The target, an actinomycete polyketide cyclase/dehydrase/lipid transport protein: MLSASLSMSTTIDAPPAVVWRVLTGLSDYGSWNPYYPRAEGDLAEGGTITLHAALPGGRSGVGRCRIRTVCPQEELRWTSHLFLPGIMDADHRFRLVRVESGRTRLEQDETLRGLLIPVAGNIVAQIRQGCEAMAEALRARAEEIPPDDLG

The starting design, a 72-residue minibinder: KKFAMVIEIVEGGKIRVFVLNFEIDDDDDHFEFFDGDSDVDVFERQIGDLDIAVGIYKSPELAAEYVKRRLQ

Modelled complex:
Amino acid sequence: MLSASLSMSTTIDAPPAVVWRVLTGLSDYGSWNPYYPRAEGDLAEGGTITLHAALPGGRSGVGRCRIRTVCPQEELRWTSHLFLPGIMDADHRFRLVRVESGRTRLEQDETLRGLLIPVAGNIVAQIRQGCEAMAEALRARAEEIPPDDLG
Amino acid sequence: KKFAMVIEIVEGGKIRVFVLNFEIDDDDDHFEFFDGDSDVDVFERQIGDLDIAVGIYKSPELAAEYVKRRLQ
């Protein structure tokens, strides 16, 4: 009742190592990421990052997220909350699943909880659209990278 | 930073307004959303004959100005 869930899946013709490099390269987000045109911070478990968000419909924002999980080439998860805890709390997970040699399925899951949820339909839809746009841009960027550049 | 939440409920032409002022420390892990240069972010829904809107204002002063205009 006081929660909403988002779930999406994108198949990327690149190995998990490449997808992970694009996903975790915060300083390069401005060159490819339409949802988070700017990001910085400490992408280690327990660290914080700052995300500058551009949502569909002109809503924009900035926020600090707590990194909960970093499992290289497998999972990145973070949490945050809108203004104060309990208003609308977000838990977002990126998961990379190797489908074939050179192919990765990117799964995104987000749970939103809080007292704002009953009136949050519009922002939840905008968040979904933002995550979808990010996934498509991540796919395009990762597919441009030759596998030999992995080191 | 100081913010204000204005909860507005409209039913049958009657307007009820509730204001909650709050403060967030600069080092808190949070997101803020504002539409362009707007001083407020509004979340709204109609449930039957009730219109419910929640506006989060960049300052208590801005929220107070809105409420004053709304209830005139």
């Amino acid at each position: 009742m006081l929660s909403a869930s988002l779930s999406m899946s994108t198949t990327i013709d690149a190995p998990p190592a490449v997808v992970w490099r694009v996903l975790t390269g915060l300083s390069d987000y401005g060159s490819w990421n339409p949802y988070y045109p700017r990001a910085e911070g400490d992408l280690a478990e327990g660290g914080t990052i700052t995300l500058h968000a551009a949502l569909p419909g002109g809503r924009s924002g900035v926020g600090r997220c707590r990194i909960r999980t970093v499992c290289p080439q497998e999972e990145l998860r973070w949490t945050s909350h809108l203004f104060l805890p309990g208003i609308m709390d977000a838990d977002h997970r990126f998961r990379l699943v190797r489908v074939e040699s050179g192919r990765t399925r990117l799964e995104q899951d987000e749970t939103l909880r809080g007292l704002l949820i009953p009136v949050a339909g519009n922002i939840v839809a905008q968040i979904r659209q933002g995550c979808e746009a990010m996934a498509e841009a991540l796919r395009a960027r990762a597919e441009e990278i030759p596998p030999d550049d992995l080191g | 930073k100081k913010f204000a939440m204005v909860i507005e409920i409209v039913e049958g032409g009657k307007i009820r307004v509730f204001v909650l002022n709050f403060e967030i420390d600069d080092d808190d892990d949070h997101f803020e959303f504002f539409d362009g240069d707007s001083d407020v972010d509004v979340f709204e829904r109609q449930i039957g004959d009730l219109d419910i809107a929640v506006g989060i204002y960049k300052s208590p002063e801005l929220a107070a100005e809105y409420v004053k205009r709304r209830l005139q």

The site centered on an exposed target strand, Gly58 to Arg66, which paired backbone to backbone with the binder's third strand. Beside it lay a hydrophobic stretch of the target, with Leu82, Phe83 and Leu84 in one loop and Leu116, Val119 and Ile123 nearby. All structures and outcomes here were computed, with each mutation's effect inferred from a predicted complex rather than measured.

Predicted binding after Leu20 to Pro, Val42 to Ile and Ala63 to Gly was far weaker, and the model could not place the binder reliably. Of these binder residues, only Val42 had a steady contact, a backbone hydrogen bond to the target's Arg59. Proline in a strand and glycine in a helix can both destabilize a fold, but the three effects could not be separated.

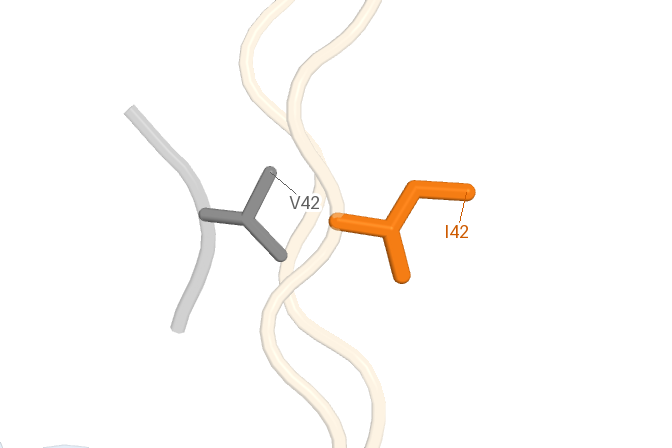
Val42 to Ile, with no target residue near enough to draw; close-ups show the old side chain in gray, the new in orange and target residues in blue. In every panel, a dashed line is a polar contact in that particular model; only those that persist from model to model count as bonds in the text.

Phe43 to Gln was predicted to be strongly affinity-reducing, again leaving the binder's position uncertain. The ring had rested against the target's Leu116, Val119 and Ile123, a greasy patch that probably had little to offer a polar amide.

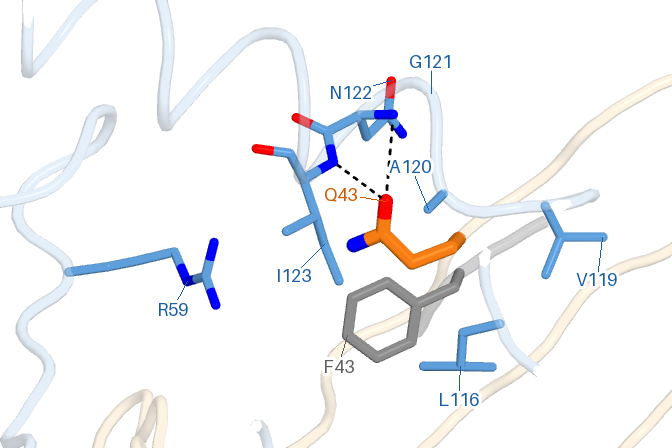
Phe43 to Gln, with target residues including Leu116, Val119 and Ile123.

The computed call for Phe33 to Met was that binding stayed about flat. Methionine kept the ring's contacts with the target's Leu55, Arg59, Leu82 and Ile123, while the binder's Phe31 took over the one with Gly61. A flexible hydrophobic chain apparently served about as well, but the starting sequence remained the working design.

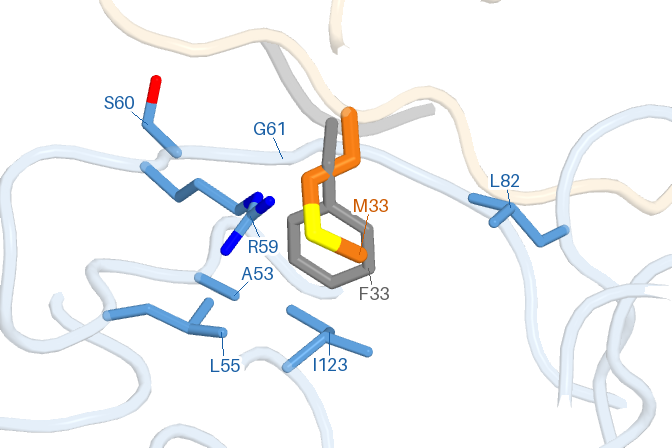
Phe33 to Met, with target residues including Leu55, Arg59, Leu82 and Ile123.

Modeling suggested that with Glu11 to Lys, Asp29 to Glu and His30 to Tyr, the binder gained affinity. The longer Glu29 kept the salt bridge to the target's Arg66 and also reached its Arg64. Tyr30 retained the backbone pairing with target Arg64 and contact with Phe83, though it left His81. Position 11 stayed clear of the interface. No single mutation could be credited, and all three entered the working design.

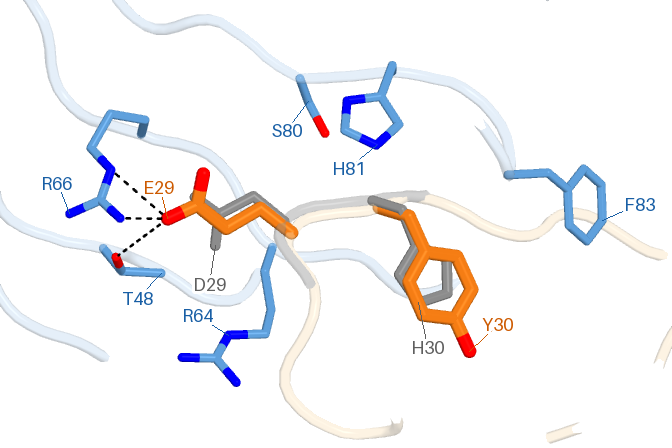
Asp29 to Glu and His30 to Tyr, with target residues including Arg64, Arg66, His81 and Phe83.

In the variant with Glu29 to Tyr, Glu32 to Met and Ile56 to Val, the predicted interaction was weakened. Tyr29 gained a hydrogen bond to the target's Thr48 but gave up the salt bridge to Arg66. Met32 and Val56 kept their predecessors' contacts, while the binder's Phe3, Phe22 and Ile24 came away from target Phe83. Either loss could have mattered.

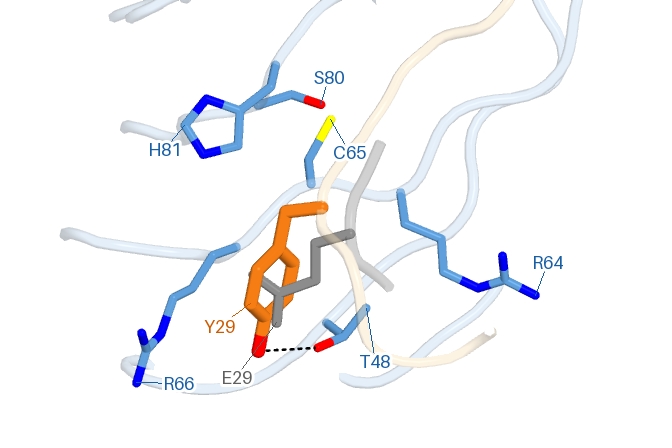
Glu29 to Tyr, with target residues including Thr48, Arg64 and Arg66.

Then came Asp41 to Met, which was predicted to help binding. The aspartate had formed a salt bridge with the target's Arg59. Methionine still lay against that arginine and extended to Leu82 and Ile123, while the binder's Asp35 picked up the salt bridge. The design thus seemed to gain hydrophobic contact without sacrificing a charge pair, and Met41 was carried forward.

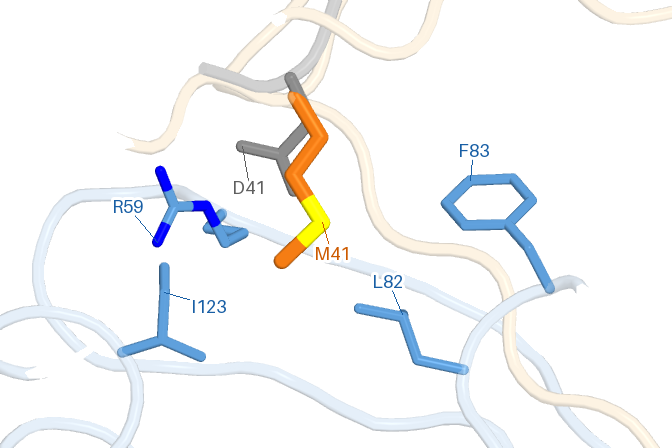
Asp41 to Met, with target residues Arg59, Leu82, Phe83 and Ile123.

Modeled binding after Asp27 to Tyr, Glu32 to Met and Glu44 to Val was much weaker. Tyr27 lost the backbone hydrogen bond to the target's Arg64, Met32 kept its contacts, and Val44 lost a faint touch on target Val119. The binder's Phe3 and Phe22 again left target Phe83. Removing three acidic side chains near an arginine-rich site may also have been costly.

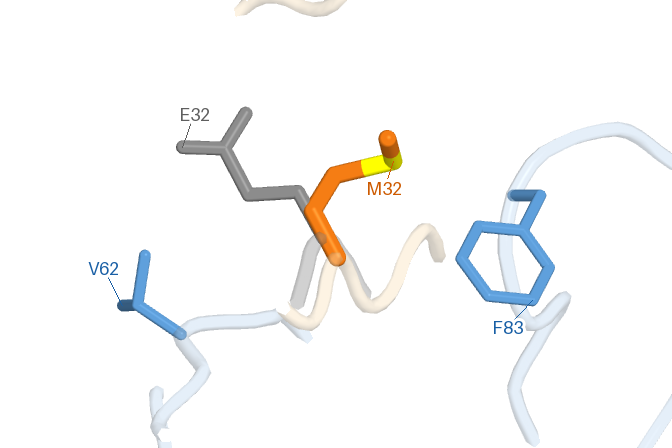
Glu32 to Met, with target residues Val62 and Phe83.

Val42 to Ile, on its own, came out affinity-neutral in the prediction. Both side chains only grazed the target's Arg59 and Ile123, so the extra carbon had little to act on. The working design kept valine.

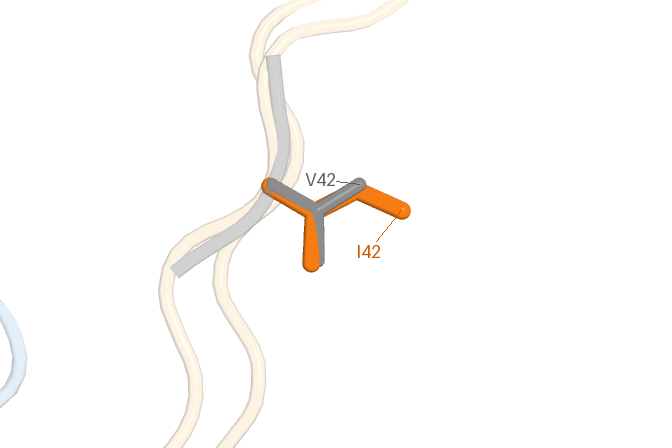
Val42 to Ile, with no target residue close enough to be shown.

For Ile56 to Glu, the computed call was binding sharply down. Glutamate still touched the target's Phe83, but the binder's Ile24 lost that ring and Phe31 lost its backbone bond to the same residue. A charge probably sat poorly in this hydrophobic cluster.

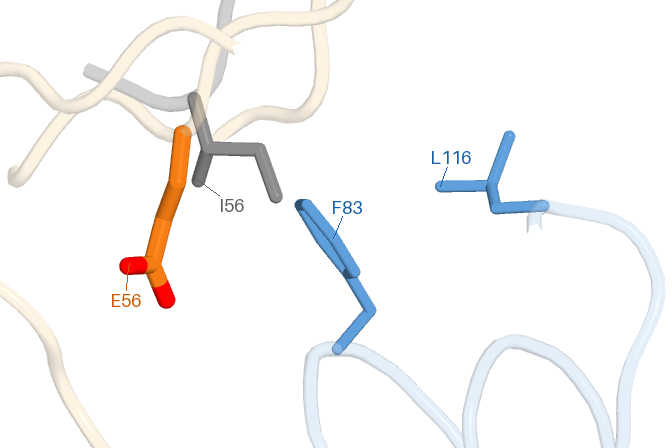
Ile56 to Glu, with target residues Phe83 and Leu116.

Modeling suggested that Glu44 to Ile cost the binder affinity. Either residue merely brushed the target's Val119. The binder's distant Asp27 lost its backbone bond to target Arg64, but the local contacts offered no explanation.

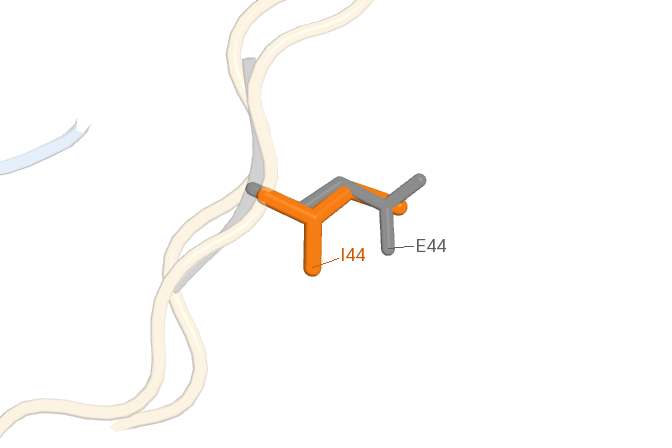
Glu44 to Ile, with no target residue within drawing distance.

In the Phe34 to Leu variant, the modeled interaction was greatly weakened. Leucine preserved the backbone pairing with the target's Ser60 but no longer reached Phe83, and the binder's Gly36 lost its backbone bond to target Gly58. The larger ring may have been needed both to meet Phe83 and to steady this end of the strand.

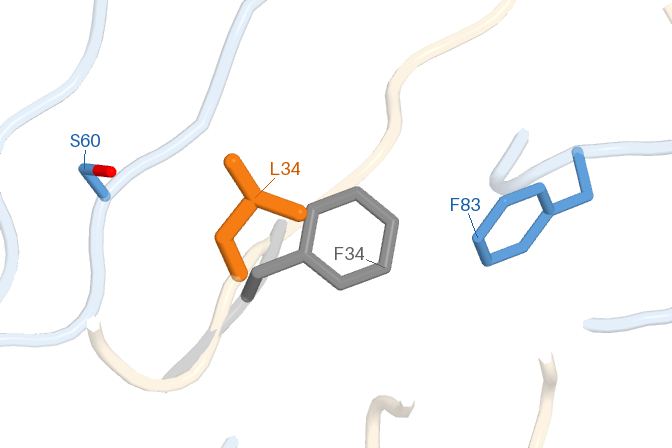
Phe34 to Leu, with target residues Ser60 and Phe83.

Gly36 to Asp was predicted to help binding and joined the working design. Aspartate kept the backbone bond to the target's Gly58 and added close contact with it. A small acidic residue might suit a loop beside target Arg59, although no new salt bridge appeared.

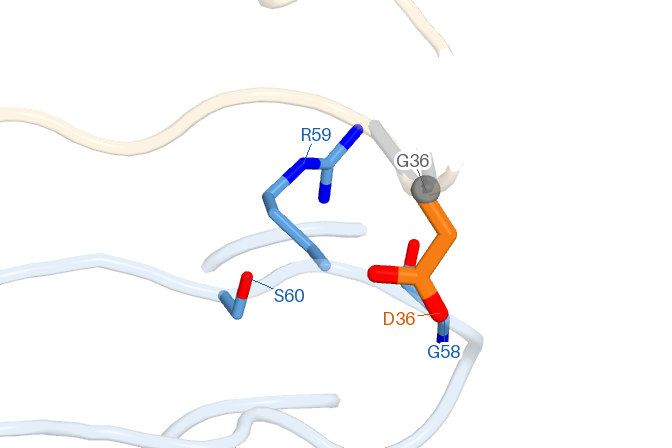
Gly36 to Asp, with target residues Gly58, Arg59 and Ser60.

Expected binding after Arg45 to Trp and Asp51 to Tyr was weaker. Tryptophan stayed against the target's Val119 but lost arginine's hydrogen bond to the backbone of Pro118, and the binder's Glu29 slipped from target Thr48 and Arg64. Position 51 had no lasting contact either way, making position 45 the likelier, though unproven, cause.

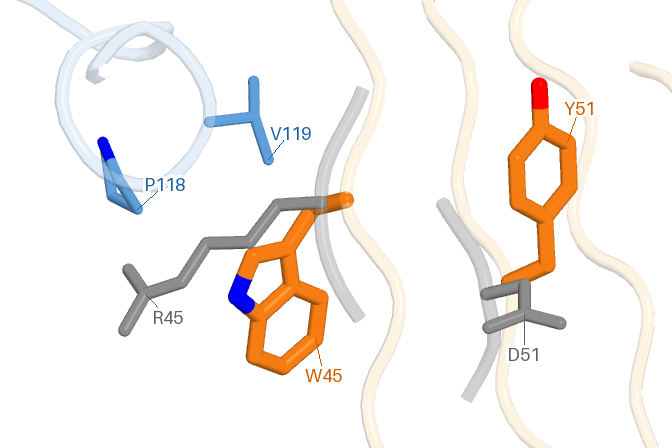
Arg45 to Trp and Asp51 to Tyr, with target residues Pro118 and Val119.

Asp36 to Tyr registered as affinity-reducing in the model. Tyrosine made the same contacts with the target's Gly58, while the binder's Glu29 lost touch with target Thr48. Filling space beside Gly58 was apparently not enough, and aspartate's charge or compactness may have been what counted.

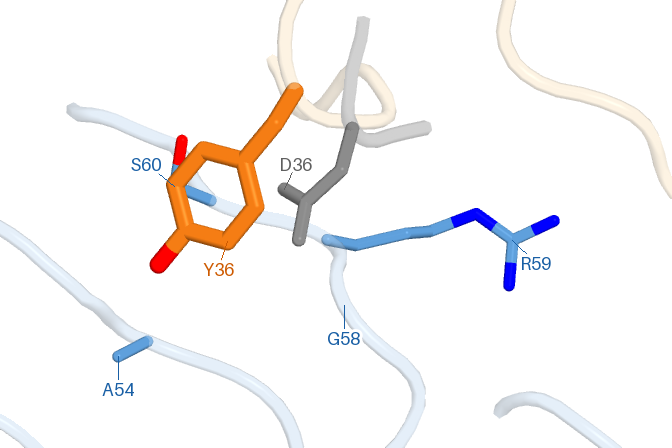
Asp36 to Tyr, with target residues including Gly58, Arg59 and Ser60.

The predicted call for Val42 to Ile with Asp51 to Tyr was binding up, and both were kept. Ile42 only skimmed the target's Arg59 and Ile123, losing valine's backbone bond to Arg59, and Tyr51 stayed off the interface. Nearby, however, the binder's Phe43 reached target Met88, and Glu44 formed a backbone bond with target Val119. The benefit looked indirect. Ile42 alone had been neutral in an earlier background, but that did not establish Tyr51 as the cause.

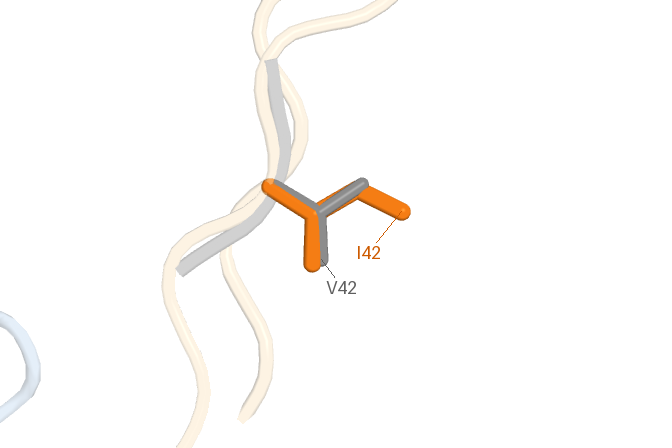
Val42 to Ile, with no target residue in range of the close-up.

Modeling suggested a large loss of affinity upon Ile24 to Ala. Alanine still touched the target's Phe83 and Leu84, but a methyl group presumably filled that space poorly. The binder's neighboring loop also rearranged, and Glu29 lost its salt bridge to target Arg66.

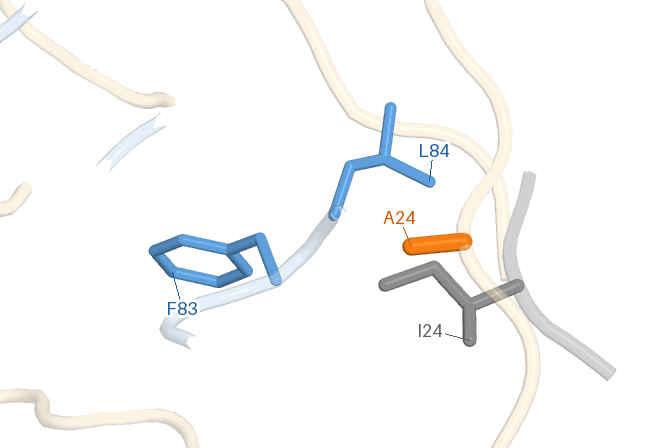
Ile24 to Ala, with target residues Phe83 and Leu84.

In the variant with Phe31 to Tyr and Glu44 to Pro, the predicted interaction was severely weakened. Phe31 had nestled among the target's Leu51, Val62, Gly63 and Cys65. Tyrosine left them for Leu82 and Ala90 and hydrogen-bonded to the backbone of Met88. Proline, which has no backbone NH, lost position 44's bond to target Val119. Either change could have done the damage.

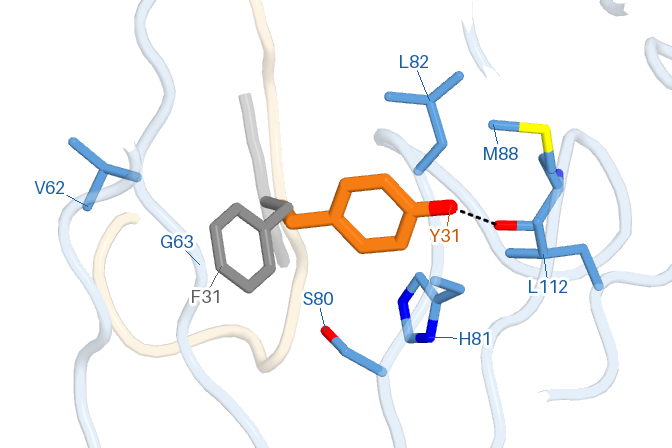
Phe31 to Tyr, with target residues including Val62, Gly63, Leu82 and Met88.

The best design overall carried Lys11, Glu29, Tyr30, Asp36, Met41, Ile42 and Tyr51. It had a confidently modeled interface and was predicted to bind far better than the start.

Its sequence: KKFAMVIEIVKGGKIRVFVLNFEIDDDDEYFEFFDDDSDVMIFERQIGDLYIAVGIYKSPELAAEYVKRRLQ

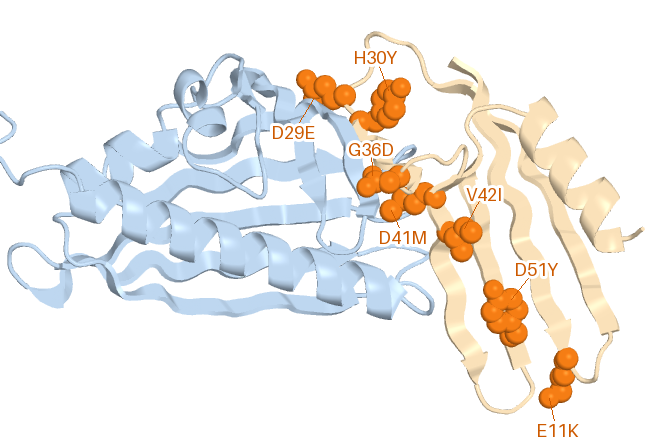
The whole final complex, with the target in pale blue, the binder in pale orange and side chains that differ from the start as orange spheres.

For this target, the predictions favored a binder that pairs its backbone, from positions 30 to 36, with the target's exposed strand and covers the adjoining surface with hydrophobic side chains. Around target Phe83, that meant an aromatic ring at binder position 34 and sizable aliphatic residues at 24 and 56. Phe43 and Met41 suited the patch around target Leu82 and Ile123, Phe31 filled the pocket by target Leu51, and position 33 accepted Phe or Met. At the rim, the favored design set Glu29 against target Arg66, Asp35 and Asp36 near target Arg59, and Arg45 against the backbone of target Pro118.

The predictions argued against polar or charged side chains at 43 and 56, smaller ones at 24 and 34, tyrosine at 36 and isoleucine at 44. Prolines in the strands and a hydroxyl on Phe31 also deserve caution, though they were only tried alongside other mutations.